The target was a DUF4537 domain-containing protein from an Acidobacteriota bacterium, or possibly one domain of it.

Target sequence: MPAKAEFKPKAGDRVLAEWGSETFEEATIKSVEGGKAQVVFGDNSENSVKLPEEVMPIPSTAIKVAPGDYVLGQYPFQKAMWIGGRVNSANGATVNIKFSNTDADSDVPADKVVKAPDYMIPAIKKDLNQ

The binder was a nanobody of 120 residues, with the starting sequence: QVQLQESGGGLVQPGGSLRLSCAASGSISSIRTTGWYRQAPGKQREQVATISSLGVTDYADSVKGRFTISRDNAKNTVYLQMNSLKPEDTAVYYCNAFFHKDLGKFSISWGQGTQVTVSS

This is the structural model for those sequences.
């Protein structure tokens, strides 16, 4: 539980911020006020996100995952986007993730994967027909 | 749901130019980011250029100064102007789009590809 009390994003911090119901995107905190953060994405668009749940640190170390886990993984063809998917396999360095039923599964470096926030899991399951 | 159709590929001599087009059809609420990727035989698909809905572009180092991505929102079309073409630009070029759907979801679409061959 210390991460919740210790994660206090401030202006200038680089974070993952919620972009959609299955997606976080790399962003810079512009300001923090009233339980919300204003963020700027790489394309200069802005959004207001709720603290603490709609922002997270950009991971720097690999997490342990198992087949069937729901995750956000850095999408290989748009690396600012961290997209909800389901783990097929993991080998310590690489996690194979199903992001879509209509595209090939993708290998993602293990340090570019986080567990999906609980509130996102229903949407990810529905998209993947679970 | 969204269909992407590439066109404009072909055979061209070194130093020549081509303009690729990617037209989107189907049900779209908005396109967040679209771009061009390429895959040469025996190589992994790689980013060439992307453009966001606000016009922010990103280019692979190997094409900077030679290629220009642009978009026409009224036609739901993205263009890649390729100048000063080199043999190493030979590849199948794919269009890709990230777009919103209902309920705040995103979707990813790929085109079928168009061949670009640069040969004397």
């Amino acid at each position: 539980m210390p991460a919740k009390a210790e994660f206090k994003p401030k202006a200038g911090d680089r974070v993952l911020a919620e972009w959609g119901s299955e997606t976080f995107e790399e962003a810079t905190i512009k300001s923090v006020e009233g339980g919300k953060a204003q963020v700027v994405f790489g394309d200069n668009s802005e959004n207001s996100v709720k603290l603490p749940e709609e922002v997270m640190p950009i991971p720097s170390t690999a997490i342990k995952v198992a087949p069937g886990d729901y995750v956000l993984g850095q999408y290989p063809f748009q690396k600012a986007m961290w997209i909800g998917g389901r783990v097929n396999s993991a080998n310590g360095a690489t996690v194979n993730i199903k992001f879509s039923n209509t595209d090939a599964d993708s290998d993602v470096p293990a340090d570019k994967v986080v567990k999906a926030p609980d509130y996102m899991i229903p949407a990810i399951k529905k998209d993947l027909n679970q | 749901q969204v269909q992407l159709q590439e066109s404009g590929g072909g055979l061209v001599q070194p130093g020549g130019s081509l303009r690729l087009s990617c037209a989107a059809s189907g049900s779209i609420s908005s396109i967040r980011t679209t771009g061009w990727y390429r895959q040469a035989p025996g190589k992994q698909r790689e980013q060439v250029a992307t453009i966001s809905s606000l016009g922010v572009t990103d280019y692979a180092d190997s094409v900077k100064g030679r290629f220009t991505i642009s978009r026409d929102n009224a036609k739901n079309t993205v263009y890649l102007q390729m100048n000063s073409l080199k043999p190493e630009d030979t590849a199948v070029y794919y269009c890709n789009a990230f777009f919103h759907k209902d309920l705040g979801k995103f979707s990813i679409s790929w085109g079928q590809g168009t061949q670009v061959t640069v040969s004397s």

The site on the target lay mostly on strands and loops. It combined acidic residues, including Glu22, Glu25, Asp43 and Asp103, with the largely hydrophobic Trp19, Tyr75, Phe77, Met81 and Ile83, while a helical region supplied Ala123 and Asp127. Numbering is sequential along each chain and follows no antibody scheme.

Binding was never measured: all structures and outcomes came from computational prediction. Each variant was made from the running best, initially the starting design.

## Variant 1: positions 33 and 54

The first variant was p.Thr33Arg + p.Leu54Phe. The binder's Thr33, in CDR1, had hydrogen-bonded to target Gln78, and its Leu54, in CDR2, had rested against target Ser45. Compared with the running best, the variant was predicted to bind more weakly.

The arginine formed a salt bridge with target Glu25 and touched Gln78 without the hydrogen bond, while the phenylalanine lay against target Asp43 and Ser45. These contacts did not explain the decline, and neither change could be singled out.

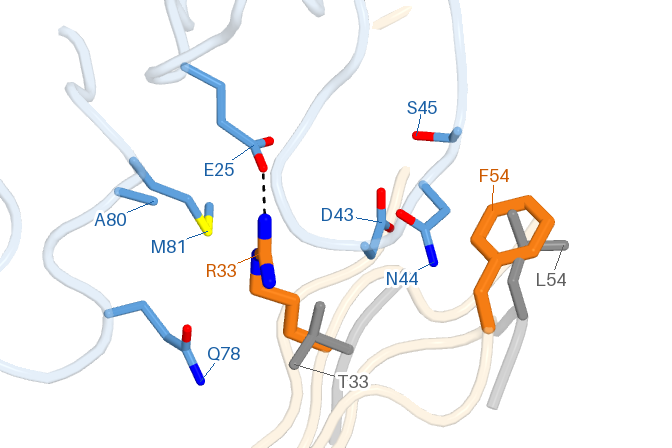
The p.Thr33Arg + p.Leu54Phe changes, with old side chains in gray, new ones in orange and target residues, including Glu25, Asp43, Ser45 and Gln78, in blue. Here and below, any dashes link polar atoms that lie close in one sampled model; the text follows the consensus of the predictions, so the two can differ.

## Variant 2: positions 32 and 98

Before p.Arg32Val + p.Phe98Lys, the binder's Arg32 (CDR1) had touched target Trp19 and formed salt bridges with Glu25 and Asp43. Its Phe98 (CDR3) had sat among target Tyr75, Gln78, Met81 and Ile83. In the modelled complex, the pair was strongly affinity-reducing.

Neither new residue could be placed reliably. Losing the salt bridges and putting a charge in hydrophobic surroundings were both plausible causes, but their effects could not be separated.

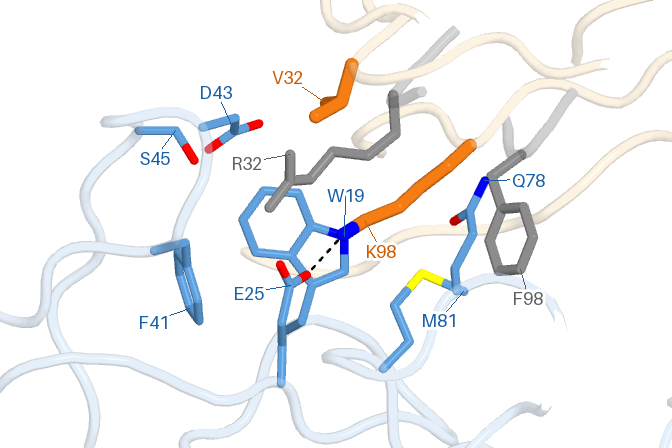
The p.Arg32Val + p.Phe98Lys changes with target Trp19, Glu25, Asp43, Gln78 and Met81.

## Variant 3: position 32

The p.Arg32Trp change put a neutral aromatic group in place of the arginine that had engaged target Trp19, Glu25 and Asp43. When it was introduced, the predicted complex was weaker.

The tryptophan still touched target Trp19, but both salt bridges were gone. Aromatic contact apparently could not replace a positive charge beside two carboxylates.

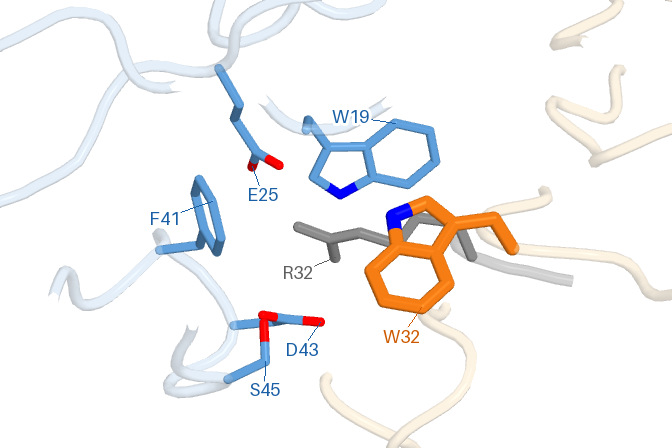
The p.Arg32Trp change with target Trp19, Glu25 and Asp43.

## Variant 4: position 106

In CDR3, p.Phe106Leu replaced a ring that had contacted target Trp19, Thr23 and Ile83. The variant and the running best were predicted to bind about equally, and the change was not kept.

Leucine reached target Trp19 and Ile83 but not Thr23, and binder Ser52 lost contact with target Asp43. A smaller hydrophobic side chain seemed able to supply most of the useful packing.

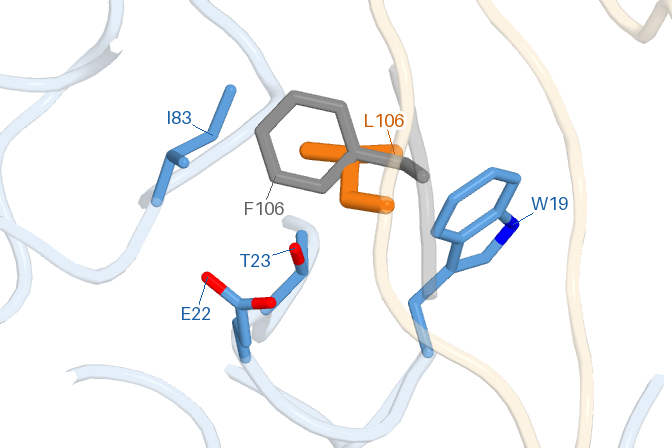
The p.Phe106Leu change with target Trp19, Thr23 and Ile83.

## Variant 5: positions 104 and 108

Both changes in p.Gly104Thr + p.Ile108Tyr lay in CDR3. The glycine had shared a backbone hydrogen bond with target Ser21, and the isoleucine had leaned on target Tyr75. The pair was computed to be roughly affinity-neutral and was set aside.

The threonine only grazed target Ser21, whereas the new tyrosine contacted target Tyr75 and Ile83 and hydrogen-bonded to Asp103. Binder Trp110 also gained a hydrogen bond to target Tyr75. Gains and losses may have cancelled.

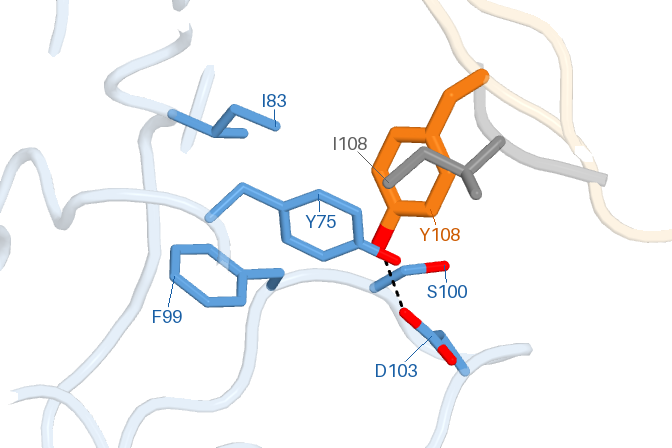
The p.Ile108Tyr change with target Tyr75, Ile83 and Asp103.

## Variant 6: position 52

The p.Ser52Asp change replaced a small CDR2 residue that had lain against target Asp43. With aspartate introduced, the predicted complex was much weaker.

No dependable binding geometry emerged. Repulsion from target Asp43 was a reasonable inference, although the added bulk could also have mattered.

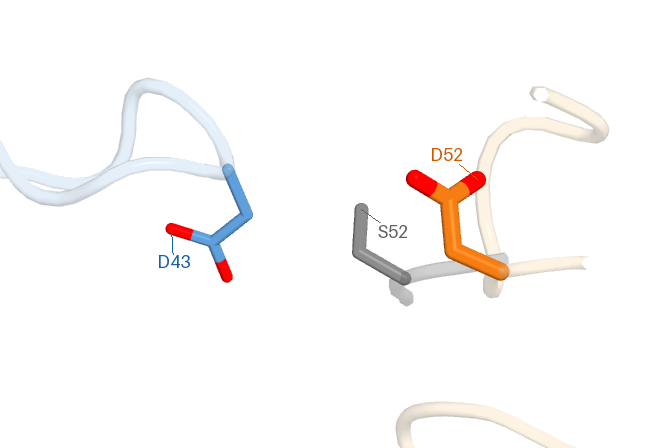
The p.Ser52Asp change with target Asp43.

## Variant 7: position 32

In p.Arg32Gln, a neutral amide replaced the arginine that had touched target Trp19 and paired with Glu25 and Asp43. Against the running best, this variant was expected to bind far more weakly.

Only the contact with target Trp19 survived, which again pointed to the importance of charge. Tryptophan may have cost less at this position because it offered more surface for packing.

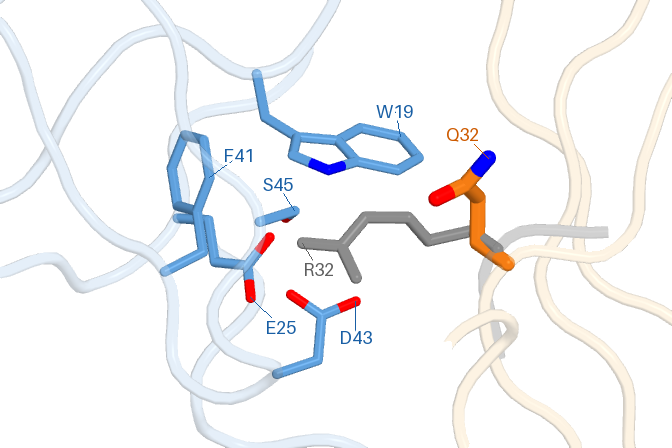
The p.Arg32Gln change with target Trp19, Glu25 and Asp43.

## Variant 8: position 100

The p.His100Lys change altered a CDR3 residue that had rested on target Trp19. For the modelled complex it was essentially affinity-neutral, so the running best stood.

Lysine kept that contact and added a hydrogen bond to the backbone of target Trp19, while binder Ser52 lost contact with target Asp43. The new bond may have done little more than replace bonds to water.

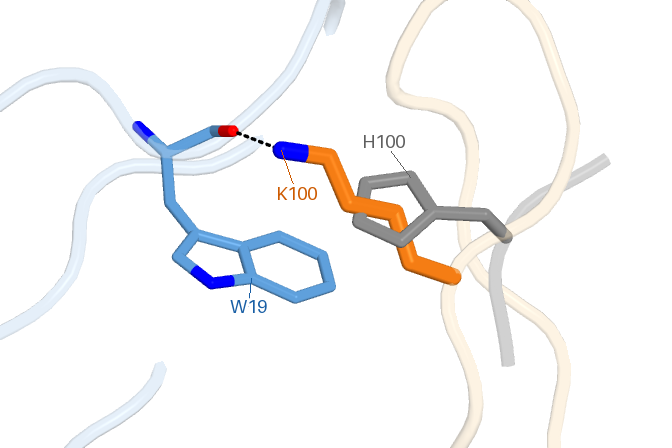
The p.His100Lys change with target Trp19.

## Variant 9: positions 100 and 108

In p.His100Lys + p.Ile108Thr, the replaced residues had touched target Trp19 and Tyr75, respectively. When both changes were introduced, the predicted complex was tighter, and this variant became the running best.

The lysine again bonded to the backbone of target Trp19. The threonine stayed against target Tyr75 and hydrogen-bonded to Asp103, which lost its bond to binder Trp110. Target Asp43 gained packing from binder Arg32 and lost it from Ser52. Since the lysine alone had been neutral, the gain probably arose from the threonine, whose hydroxyl suited a nearby carboxylate, or from the combination.

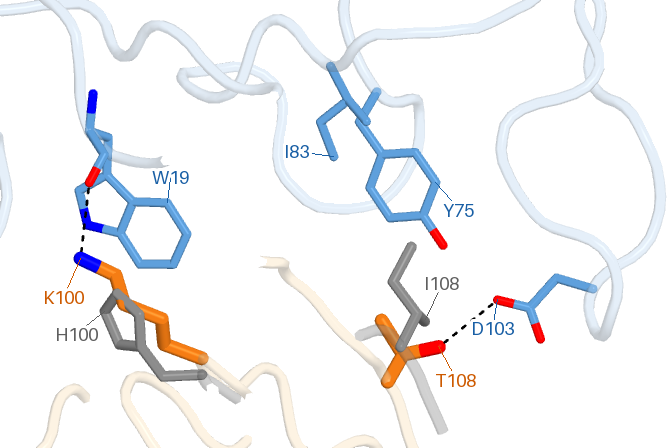
The p.His100Lys + p.Ile108Thr changes with target Trp19, Tyr75 and Asp103.

## Variant 10: position 106

The p.Phe106Pro change removed a side chain that, in the new running best, had packed only against target Ile83. Relative to that design, the variant was predicted to bind more weakly.

Proline touched target Trp19, Thr23 and Ile83, so the contacts gave no clear explanation. Because leucine had been tolerated earlier, proline's constrained backbone and missing amide hydrogen were likelier causes than the loss of aromaticity.

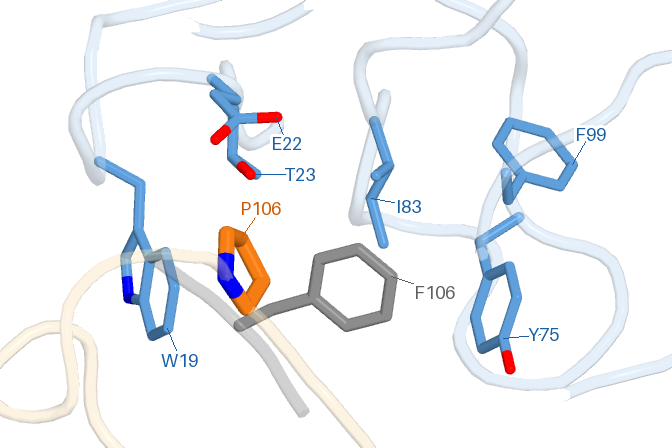
The p.Phe106Pro change with target Trp19, Thr23 and Ile83.

## Variant 11: position 52

With p.Ser52Lys, a long, positive side chain replaced a serine that by then only brushed target Asp43. The change was computed to be strongly affinity-reducing.

Lysine contacted target Gly42 and Asp43 without forming a salt bridge, and binder Leu54 came away from target Ser45. As both charges had now fared badly here, limited space seemed a better explanation than electrostatics alone.

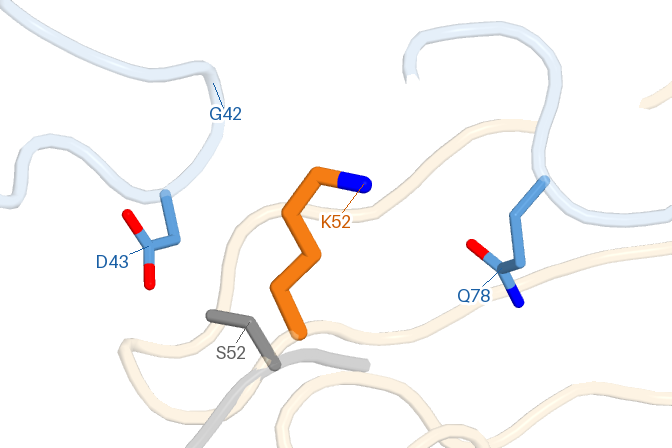
The p.Ser52Lys change with target Gly42, Asp43 and Gln78.

## Variant 12: position 105

The p.Lys105Tyr change replaced a CDR3 lysine that had formed a salt bridge with target Glu22 in the running best, and with Asp127 at the start. Once tyrosine was introduced, the modelled complex was tighter, and the change was carried forward.

The tyrosine lay against target Ser21, Glu22, Ala123 and Asp127 and hydrogen-bonded to the Ala123 backbone. Binder Phe106 also gained packing and a hydrogen bond from its backbone to target Glu22. A ring spanning loop and helix probably offered more than a flexible charge with no fixed partner.

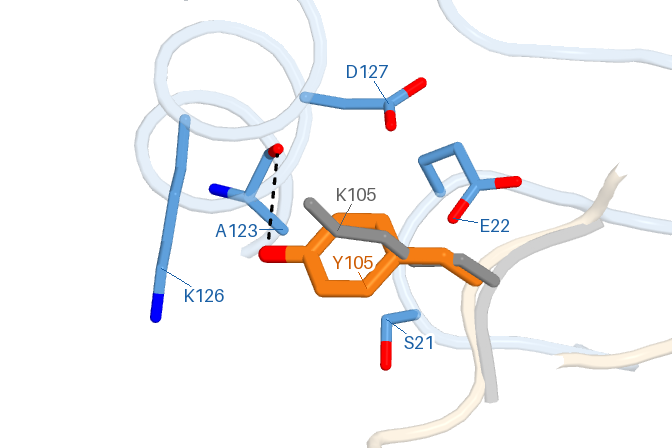
The p.Lys105Tyr change with target Ser21, Glu22, Ala123 and Asp127.

## Variant 13: position 52

In p.Ser52Asn, a neutral amide replaced the serine, which was again resting on target Asp43. Compared with the running best, the variant was expected to bind more weakly.

Asparagine made only glancing contact with target Gly42. Binder Leu54 shifted from target Ser45 to Asp43 and Asn44, and binder Val56 left target Asp43. Even a modest enlargement appeared to unseat CDR2.

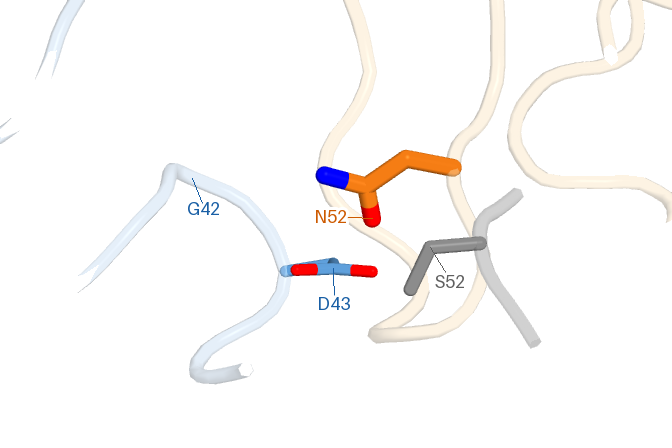
The p.Ser52Asn change with target Gly42 and Asp43.

## Variant 14: position 52

The p.Ser52Leu change placed a branched hydrophobic group where serine had met target Asp43. In the predicted complex, it reduced affinity sharply.

The new leucine still touched target Asp43, but binder Leu54 and Val56 lost their packing, and binder Phe106 lost its hydrogen bond to target Glu22. Crowding was again the likely cause, since every replacement tried here was larger than serine.

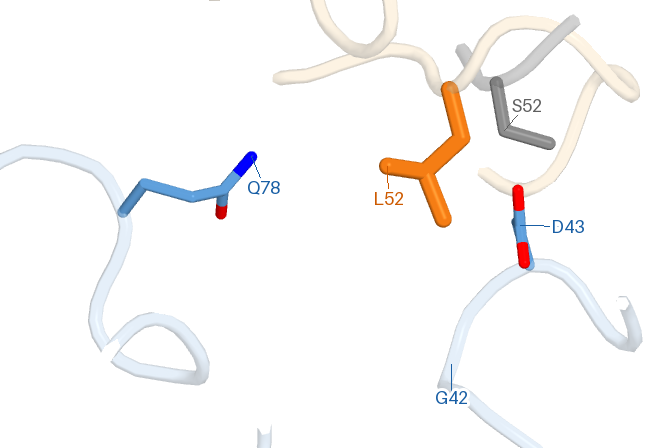
The p.Ser52Leu change with target Gly42, Asp43 and Gln78.

## Variant 15: position 32

The p.Arg32Lys change exchanged a guanidinium group for an amine. The arginine had lain against target Trp19 and Asp43 and formed salt bridges with Glu25 and Asp43. When lysine was introduced, the predicted complex was tighter, and the variant became the running best.

Lysine preserved both salt bridges and the contact with target Trp19, and it also reached Met81. Binder Leu54 gained contact with target Asn44. Unlike the neutral replacements, lysine kept the charge, and its slimmer end may have fitted the space better.

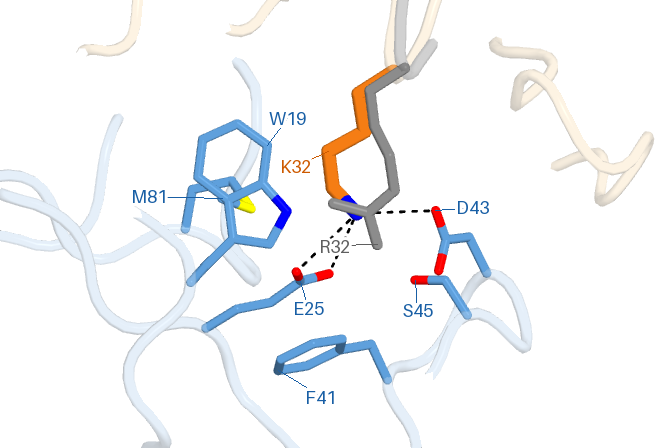
The p.Arg32Lys change with target Trp19, Glu25, Asp43 and Met81.

## The resulting design

The best design overall carried p.Arg32Lys + p.His100Lys + p.Lys105Tyr + p.Ile108Thr. It was predicted to bind far more tightly than the starting nanobody, and its interface was modelled with confidence, although the hydrogen bond from binder Tyr105 to target Ala123 no longer appeared.

Final sequence: QVQLQESGGGLVQPGGSLRLSCAASGSISSIKTTGWYRQAPGKQREQVATISSLGVTDYADSVKGRFTISRDNAKNTVYLQMNSLKPEDTAVYYCNAFFKKDLGYFSTSWGQGTQVTVSS

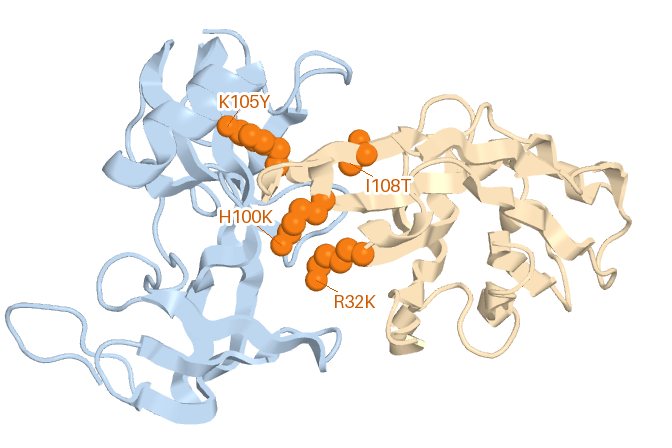
The final complex, with the target in pale blue, the binder in pale orange and the side chains that differ from the start as orange spheres.

Against this target, the predictions favored a positive charge at binder position 32, preferably lysine, facing target Glu25 and Asp43. In CDR3 they favored tyrosine at 105, spanning the target's loop and helix, and threonine at 108 beside target Tyr75 and Asp103, accompanied by lysine at 100. Binder position 106 accepted either phenylalanine or leucine against target Ile83.

Other contacts persisted without being tested individually. Binder Phe98 occupied the hydrophobic patch, Gly104 bonded to the backbone of target Ser21, and framework residues Tyr37, Arg45 and Trp110 met target Phe77.

The predictions disfavored a neutral residue at binder position 32, proline at 106, and arginine at 33 combined with phenylalanine at 54. Most consistently, they favored keeping the small serine at 52 over every larger residue tried, whether acidic, basic, polar or hydrophobic.